# Mutating a nanobody against S-adenosylmethionine decarboxylase

The target is S-adenosylmethionine decarboxylase from Hyphomicrobiales, possibly a single domain of it.

Target sequence: MKFVNEGEFRVRQLFVDAYGCNMDLSDVDKIAAVAERGILSVGAQIRNRATEYFQPHGATIVYILAESHVIITTWPEYKYAAIDVLLCNLSMDPRRVSEEVIKLLSPSDINEQLIDRLIYTEGQNLESSQKMFEGAAE

Starting nanobody, numbered sequentially along the chain: QVQLQESGGGLVQAGGSLRLSCAASGYTISRDSVGWYRQAPGKEREFVAAIGSDDGTDYADSVKGRFTISRDNAKNTVYLQMNSLKPEDTAVYYCAAILIDPDFGMYWGQGTQVTVSS

Predicted structure:
Amino acid sequence: MKFVNEGEFRVRQLFVDAYGCNMDLSDVDKIAAVAERGILSVGAQIRNRATEYFQPHGATIVYILAESHVIITTWPEYKYAAIDVLLCNLSMDPRRVSEEVIKLLSPSDINEQLIDRLIYTEGQNLESSQKMFEGAAE
Amino acid sequence: QVQLQESGGGLVQAGGSLRLSCAASGYTISRDSVGWYRQAPGKEREFVAAIGSDDGTDYADSVKGRFTISRDNAKNTVYLQMNSLKPEDTAVYYCAAILIDPDFGMYWGQGTQVTVSS
């Protein structure tokens, strides 16, 4: 698989901050079930899953996909969750992964950022491209 | 040895119905996420429907209201009920499951042909 638009290769990454989540954020299994269904719906292939539980509360769930990842981290004591969806195929909408998770979390407020990350642009050398994107990531 | 096997495909007239089955052997899929996908000749494989480990469901827009995914744990089987079939539903249909044991991964069946004649 590879896909580039002519002259460029971009990936999209969606970051969601979910505040005032009105569900039991310690219910990691339920969060995982909903996230997995979203990943299936975009046609992404799951290669691995890792879960790390924090003391005294919270967890990070990481899905390693064939070309990308989905990460969900919770802080139950602050009623907050972070969702990170990186998909390497522009035909895959990261919001299809995040929207059912957000509905489950039942937050009172969210902040979303969708970032295009330019990996390659024809005509630019690698050093110049990296400097440009490192500055933009600020 | 985990194996998924689809069945229930065949030839059907437009407007008709079929029920596909995805049966697992060597593993109990009662608490796993399972998806149905289809691939028509010359096209990319596309998502059709999924059922999560929590029994929540999701559907592609092109099949909403016509197809229903369900699970029968007693038979270790996931079904896709396809109603109001159209010629554009013609494809090989595949099931896939996200399994944890013995190795985490996504496992695919062999596929079953569905042909809808006009």

All structures and binding outcomes here are computed predictions, and none comes from a measurement.

## 1. A50D

With the starting nanobody as the template, what does A50D in CDR2 do?

It is predicted to be strongly deleterious. The binder's A50 packs against L40 on a target helix, whereas the mutant cannot be placed on the target with confidence. A likely reason is that a carboxylate pressed against leucine gives up its water without finding a polar partner.

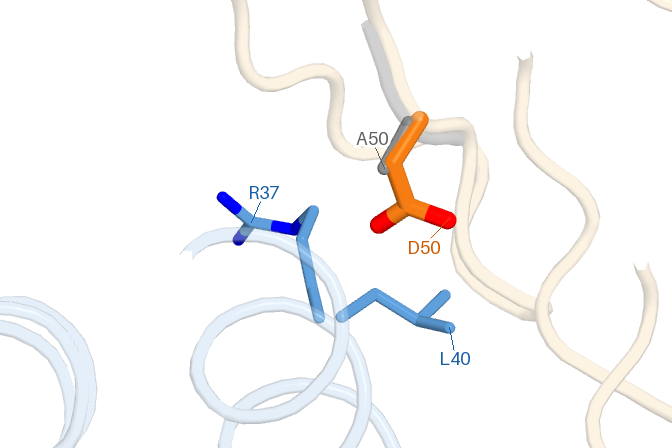
A50D, overlaid on the template's pose, near target R37 and L40, with the old side chain gray, the new one orange and target residues blue. The close-ups each come from a single predicted structure, whose polar contacts are dashed; only those that persist from model to model count as bonds in the text.

## 2. S33N

How does the nanobody respond to S33N in CDR1?

The mutant is a much poorer predicted binder. In the template, S33 forms a hydrogen bond with target E36; with asparagine, no reliable complex emerges. An amide can also donate hydrogen bonds, so the difficulty may lie in its greater size and different geometry.

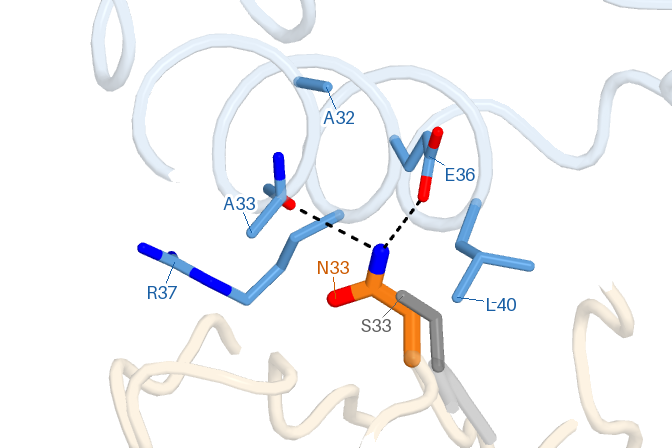
S33N with target A32, A33, E36, R37 and L40.

## 3. D54F

What follows from placing an aromatic ring in CDR2 with D54F?

The calculation strongly disfavors it. D54 rests against target A33, and replacing it leaves the binding mode uncertain. Alanine might seem to invite a hydrophobic partner, but the same helix carries K30 and R37, whose positive charges plausibly suit aspartate better than a bulky, neutral ring.

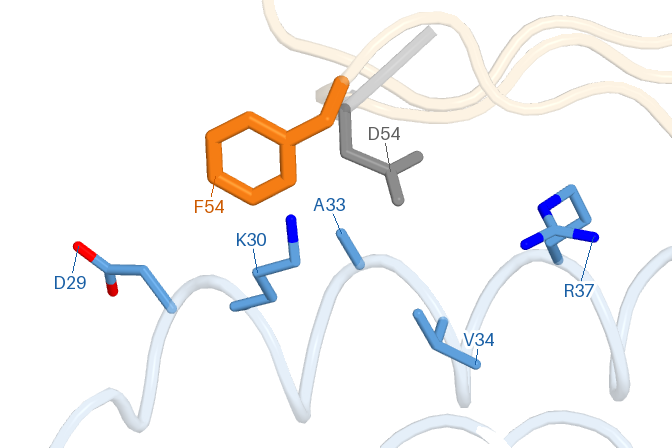
D54F, overlaid on the template's pose, near target K30, A33, V34 and R37.

## 4. S53L

What is the effect of S53L, also in CDR2?

The mutant is predicted to bind far worse. S53 only grazes target A33, yet the leucine version finds no dependable position on the target. Losing so faint a contact hardly explains the result. Leucine may crowd the helix or disturb the shape of its own loop.

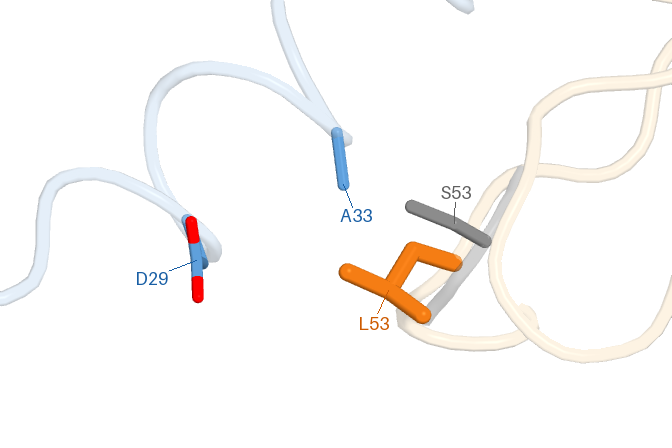
S53L with target D29 and A33.

## 5. F104W

How does F104W, which enlarges an aromatic side chain in CDR3, compare with the template?

It is predicted to be very harmful. F104 lies against target I46 and the strand residues R47, N48 and R49, and tryptophan packs against exactly the same set. The contacts therefore leave the loss unexplained, though the larger indole may fit this surface less comfortably than a phenyl ring.

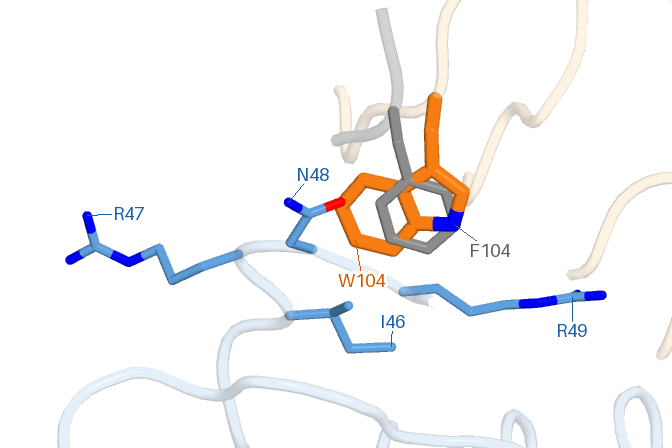
F104W with target I46, R47, N48 and R49.

## 6. G56Q

What happens when G56Q adds a side chain in CDR2?

The mutant is a poorer predicted binder. The backbone of G56 forms a hydrogen bond with target R37, while Q56 merely brushes that residue. The binder's Y37 gains packing against target L40, without making up the difference. Glycine can adopt backbone angles that are awkward for other residues, which may help this loop meet the arginine.

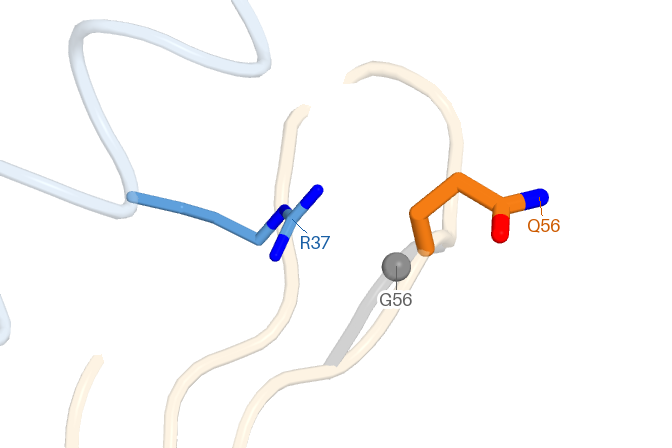
G56Q with target R37.

## 7. T57P

How does the next CDR2 position respond to T57P?

A large drop in binding is predicted. T57 also uses its backbone to form a hydrogen bond with target R37, and the proline mutant yields no trustworthy complex. Proline lacks a backbone NH and restricts the chain's rotation, so it could distort the stretch that holds the arginine.

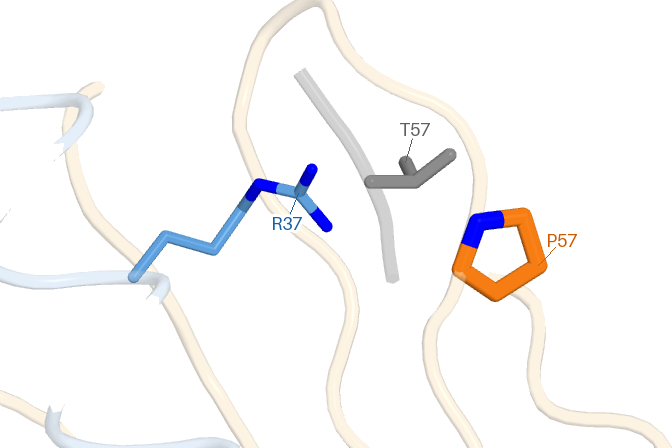
T57P with target R37.

## 8. I98Y

What does I98Y in CDR3 do to predicted binding?

This mutation is heavily disfavored by the calculation. I98 fits against target E36, L40 and I46, spanning the helix and the loop that follows it. With tyrosine, the nanobody's placement becomes unreliable. A long, rigid ring tipped with a hydroxyl is probably a poor match for a space suited to a compact aliphatic group.

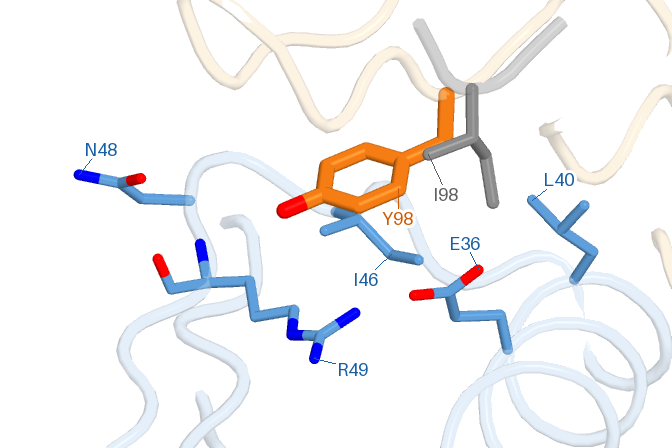
I98Y with target E36, L40, I46, N48 and R49.

## 9. D58T

What comes of removing a negative charge from CDR2 with D58T?

The mutation is predicted to be beneficial, and this mutant becomes the template. D58 only packs against target R37, whereas T58 keeps that packing and adds a hydrogen bond. Elsewhere, the binder's D54 gains contact with target K30.

Aspartate looks like the natural partner for arginine, but opposite charges need suitable geometry to pair well. Threonine's hydroxyl appears better placed here.

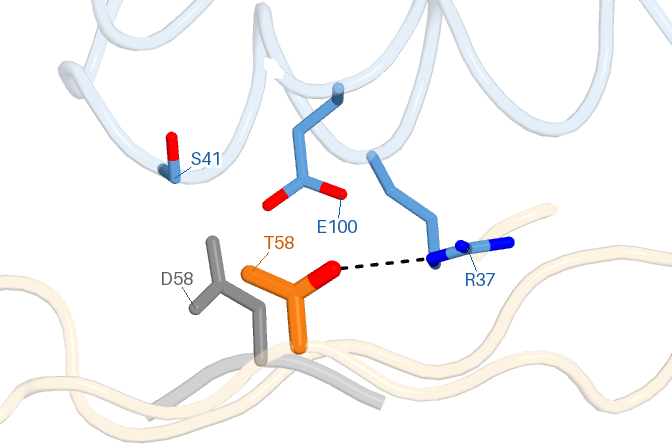
D58T with target R37, S41 and E100.

## 10. D54S

With T58 in place, how does D54S in CDR2 fare?

It is predicted to be highly deleterious. In this template, D54 packs against target K30 and A33 and forms salt bridges with K30 and R37. The serine mutant has no well-defined binding mode. Since a small polar residue fares badly, as the large phenylalanine does, the missing charge is a more plausible common cause than crowding.

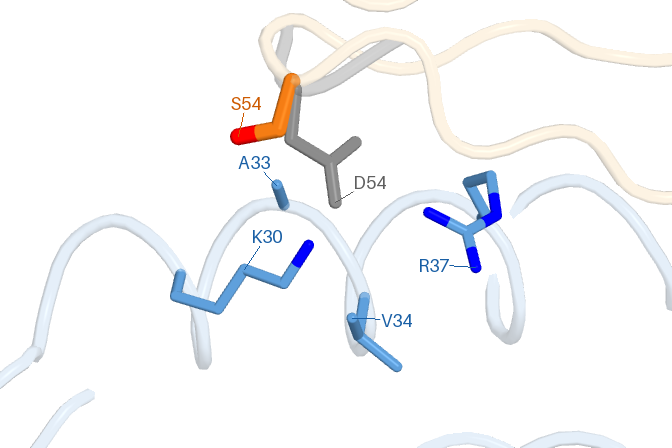
D54S, overlaid on the template's pose, near target K30, A33, V34 and R37.

## 11. A50N

What is the result of putting a neutral amide in CDR2 with A50N?

The mutant is predicted to bind much worse. The template's alanine sits against target L40, but asparagine, like aspartate, gives no convincing complex. This suggests that the trouble at position 50 goes beyond charge: even a neutral polar group seems costly beside the leucine.

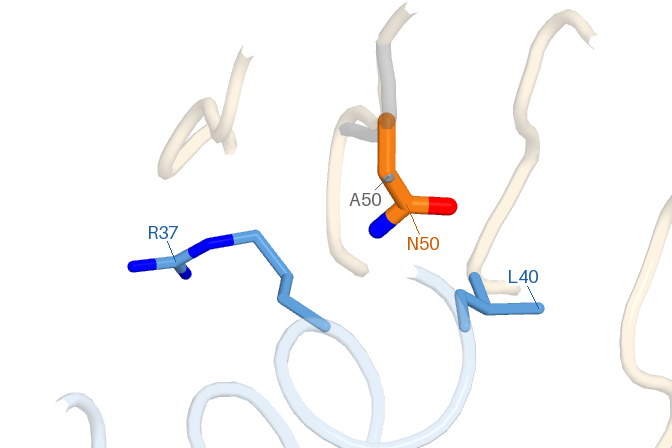
A50N, overlaid on the template's pose, near target R37 and L40.

## 12. D54Q

How does D54Q in CDR2 measure up against the template?

The calculation disfavors it by a wide margin. Glutamine can form hydrogen bonds, but it cannot reproduce the salt bridges from D54 to target K30 and R37, and the mutant's position on the target is unresolved. Aromatic, hydroxyl and amide replacements all point toward a need for the carboxylate.

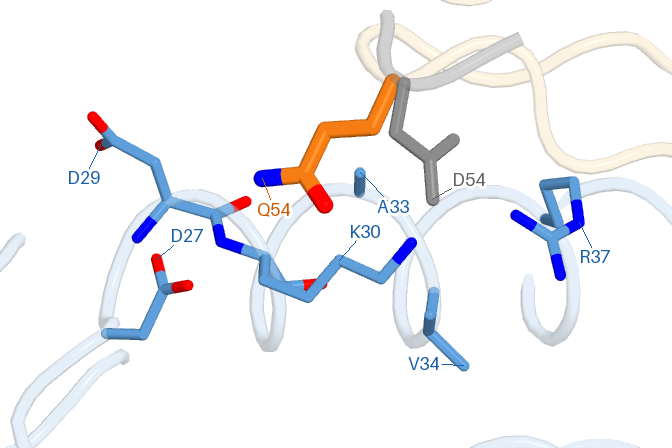
D54Q, overlaid on the template's pose, near target K30, A33, V34 and R37.

## 13. A50V

What does a branched aliphatic side chain do in CDR2, as in A50V?

This mutant is a better predicted binder and takes over as the template, carrying V50 along with T58. Alanine packs only against target L40, while valine reaches R37 as well. Its extra methyl groups probably fill spare room beside the leucine and the hydrocarbon part of the arginine. Given the results with aspartate and asparagine, the site appears to accept added bulk when it is nonpolar.

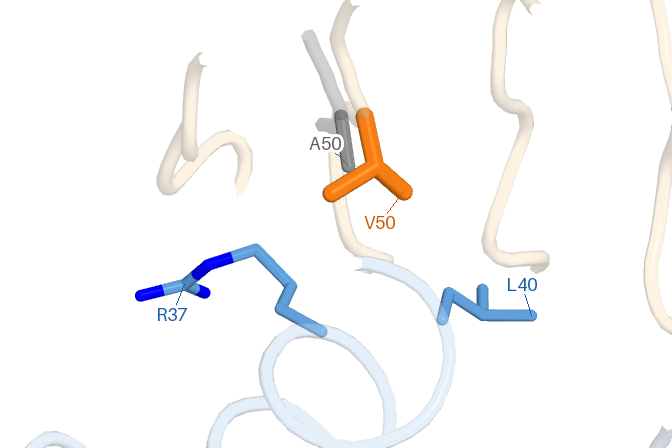
A50V with target R37 and L40.

## 14. G105A

What difference does a single methyl group make in CDR3, with G105A?

The change is predicted to be harmful. Neither glycine nor alanine keeps a stable contact with the target, so contacts offer no explanation. Position 105 lies between the binder's F104 and M106, both of which touch the target, and glycine may allow the backbone shape that positions them.

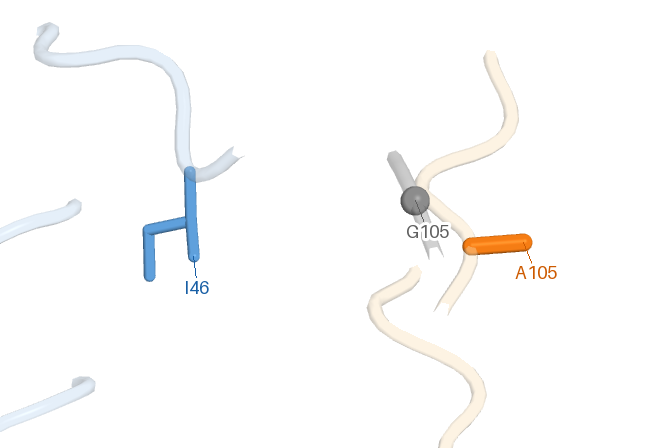
G105A with target I46.

## 15. V50D

How does the current template respond to V50D in CDR2?

Predicted binding is far worse. V50 packs against target R37 and L40, and with aspartate no credible arrangement of the complex is found. The result echoes A50D on a different template. Apparently the nearby arginine cannot repay the cost of putting a charge next to the leucine.

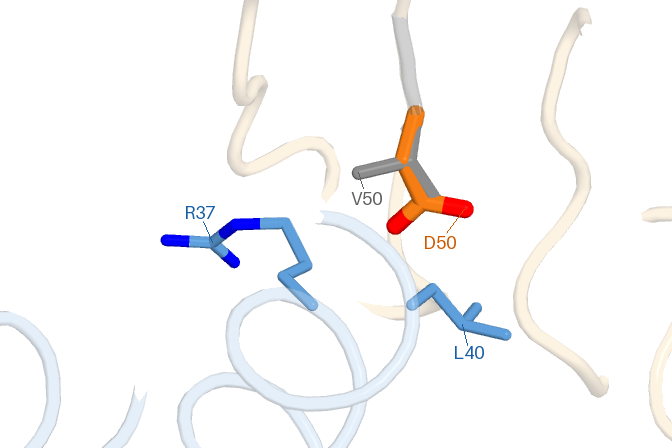
V50D, overlaid on the template's pose, near target R37 and L40.

## 16. G56F

What is the outcome of G56F in CDR2?

The calculation disfavors this mutant. In the current template G56 makes only glancing contact with target R37, and phenylalanine packs against that residue. However, the binder's D54 loses both its packing and its salt bridge with target K30, so the local gain seems to be paid for elsewhere. Together with G56Q, this suggests that a sizeable side chain here unsettles how CDR2 meets the helix.

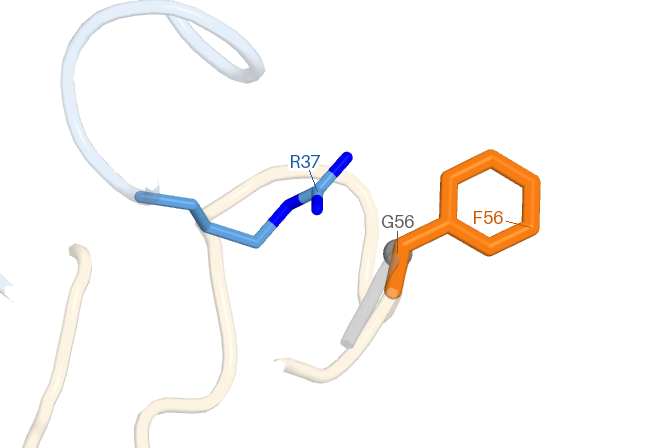
G56F with target R37.

## 17. I100T

What happens when I100T makes CDR3 more polar?

The mutation is predicted to be helpful, and it joins V50 and T58 in the template. The binder's I100 has no persistent contact with the target, and T100 only skims target R49, which does little to explain the gain. Threonine keeps isoleucine's β-branching while being smaller and easier to hydrate, and that may suit the edge of the interface.

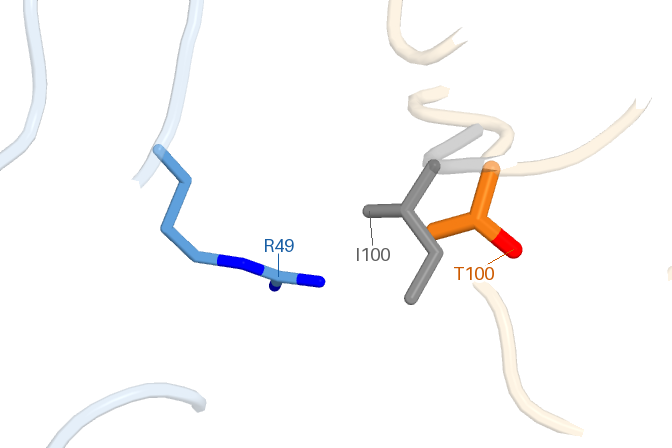
I100T with target R49.

## 18. T58K

What does introducing a positive charge into CDR2 with T58K do?

The result is a far poorer predicted binder, so T58 stays. Threonine forms a hydrogen bond with target R37, whereas the lysine mutant cannot be positioned reliably. Lysine removes the hydroxyl and brings a long, positively charged side chain toward the arginine, making repulsion or crowding a likely cause.

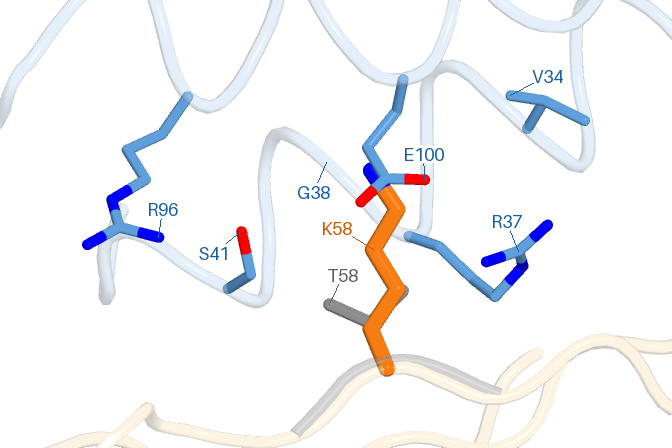
T58K, overlaid on the template's pose, near target R37, S41, R96 and E100.

## The best design and what the target favors

The best design overall carries A50V, D58T and I100T. It is predicted to bind far better than the starting nanobody, and its interface is modelled with confidence.

Final sequence: QVQLQESGGGLVQAGGSLRLSCAASGYTISRDSVGWYRQAPGKEREFVAVIGSDDGTTYADSVKGRFTISRDNAKNTVYLQMNSLKPEDTAVYYCAAILTDPDFGMYWGQGTQVTVSS

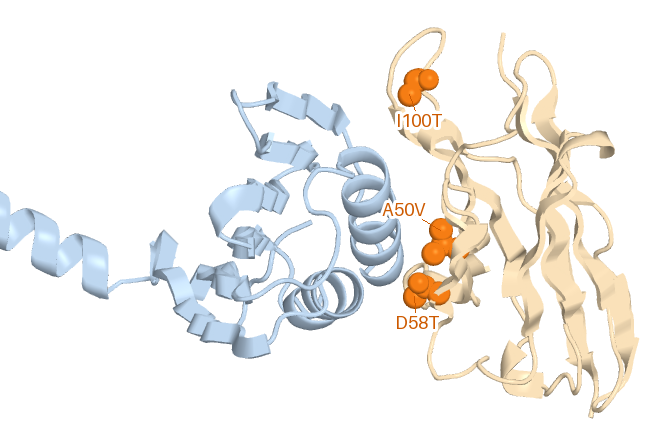
The final complex, with the target pale blue, the binder pale orange and the side chains that differ from the start as orange spheres.

The predictions favor a binder that complements the target helix from K30 to S41, especially R37. The binder's D54 forms salt bridges with K30 and R37, while the backbones of G56 and T57 and the residue T58 form hydrogen bonds with R37. The preferred pattern is aspartate at 54, glycine at 56 and a short hydroxyl side chain at 58. Serine at binder position 33 suits target E36.

Around target L40, nonpolar packing is favored, with valine at binder position 50 and isoleucine at 98. The binder's F47 and M106 also pack there, its Y37 forms a hydrogen bond with the L40 backbone, and its D61 pairs with target R96, although no mutant tests these four residues. Along target I46 to R49, the calculation prefers phenylalanine at binder position 104, glycine at 105 and threonine at 100.

On the binder, the predictions argue against polar or acidic groups at 50, loss of the charge at 54, proline at 57 and lysine at 58. They also disfavor every larger replacement tried at 33, 53, 56, 98, 104 and 105.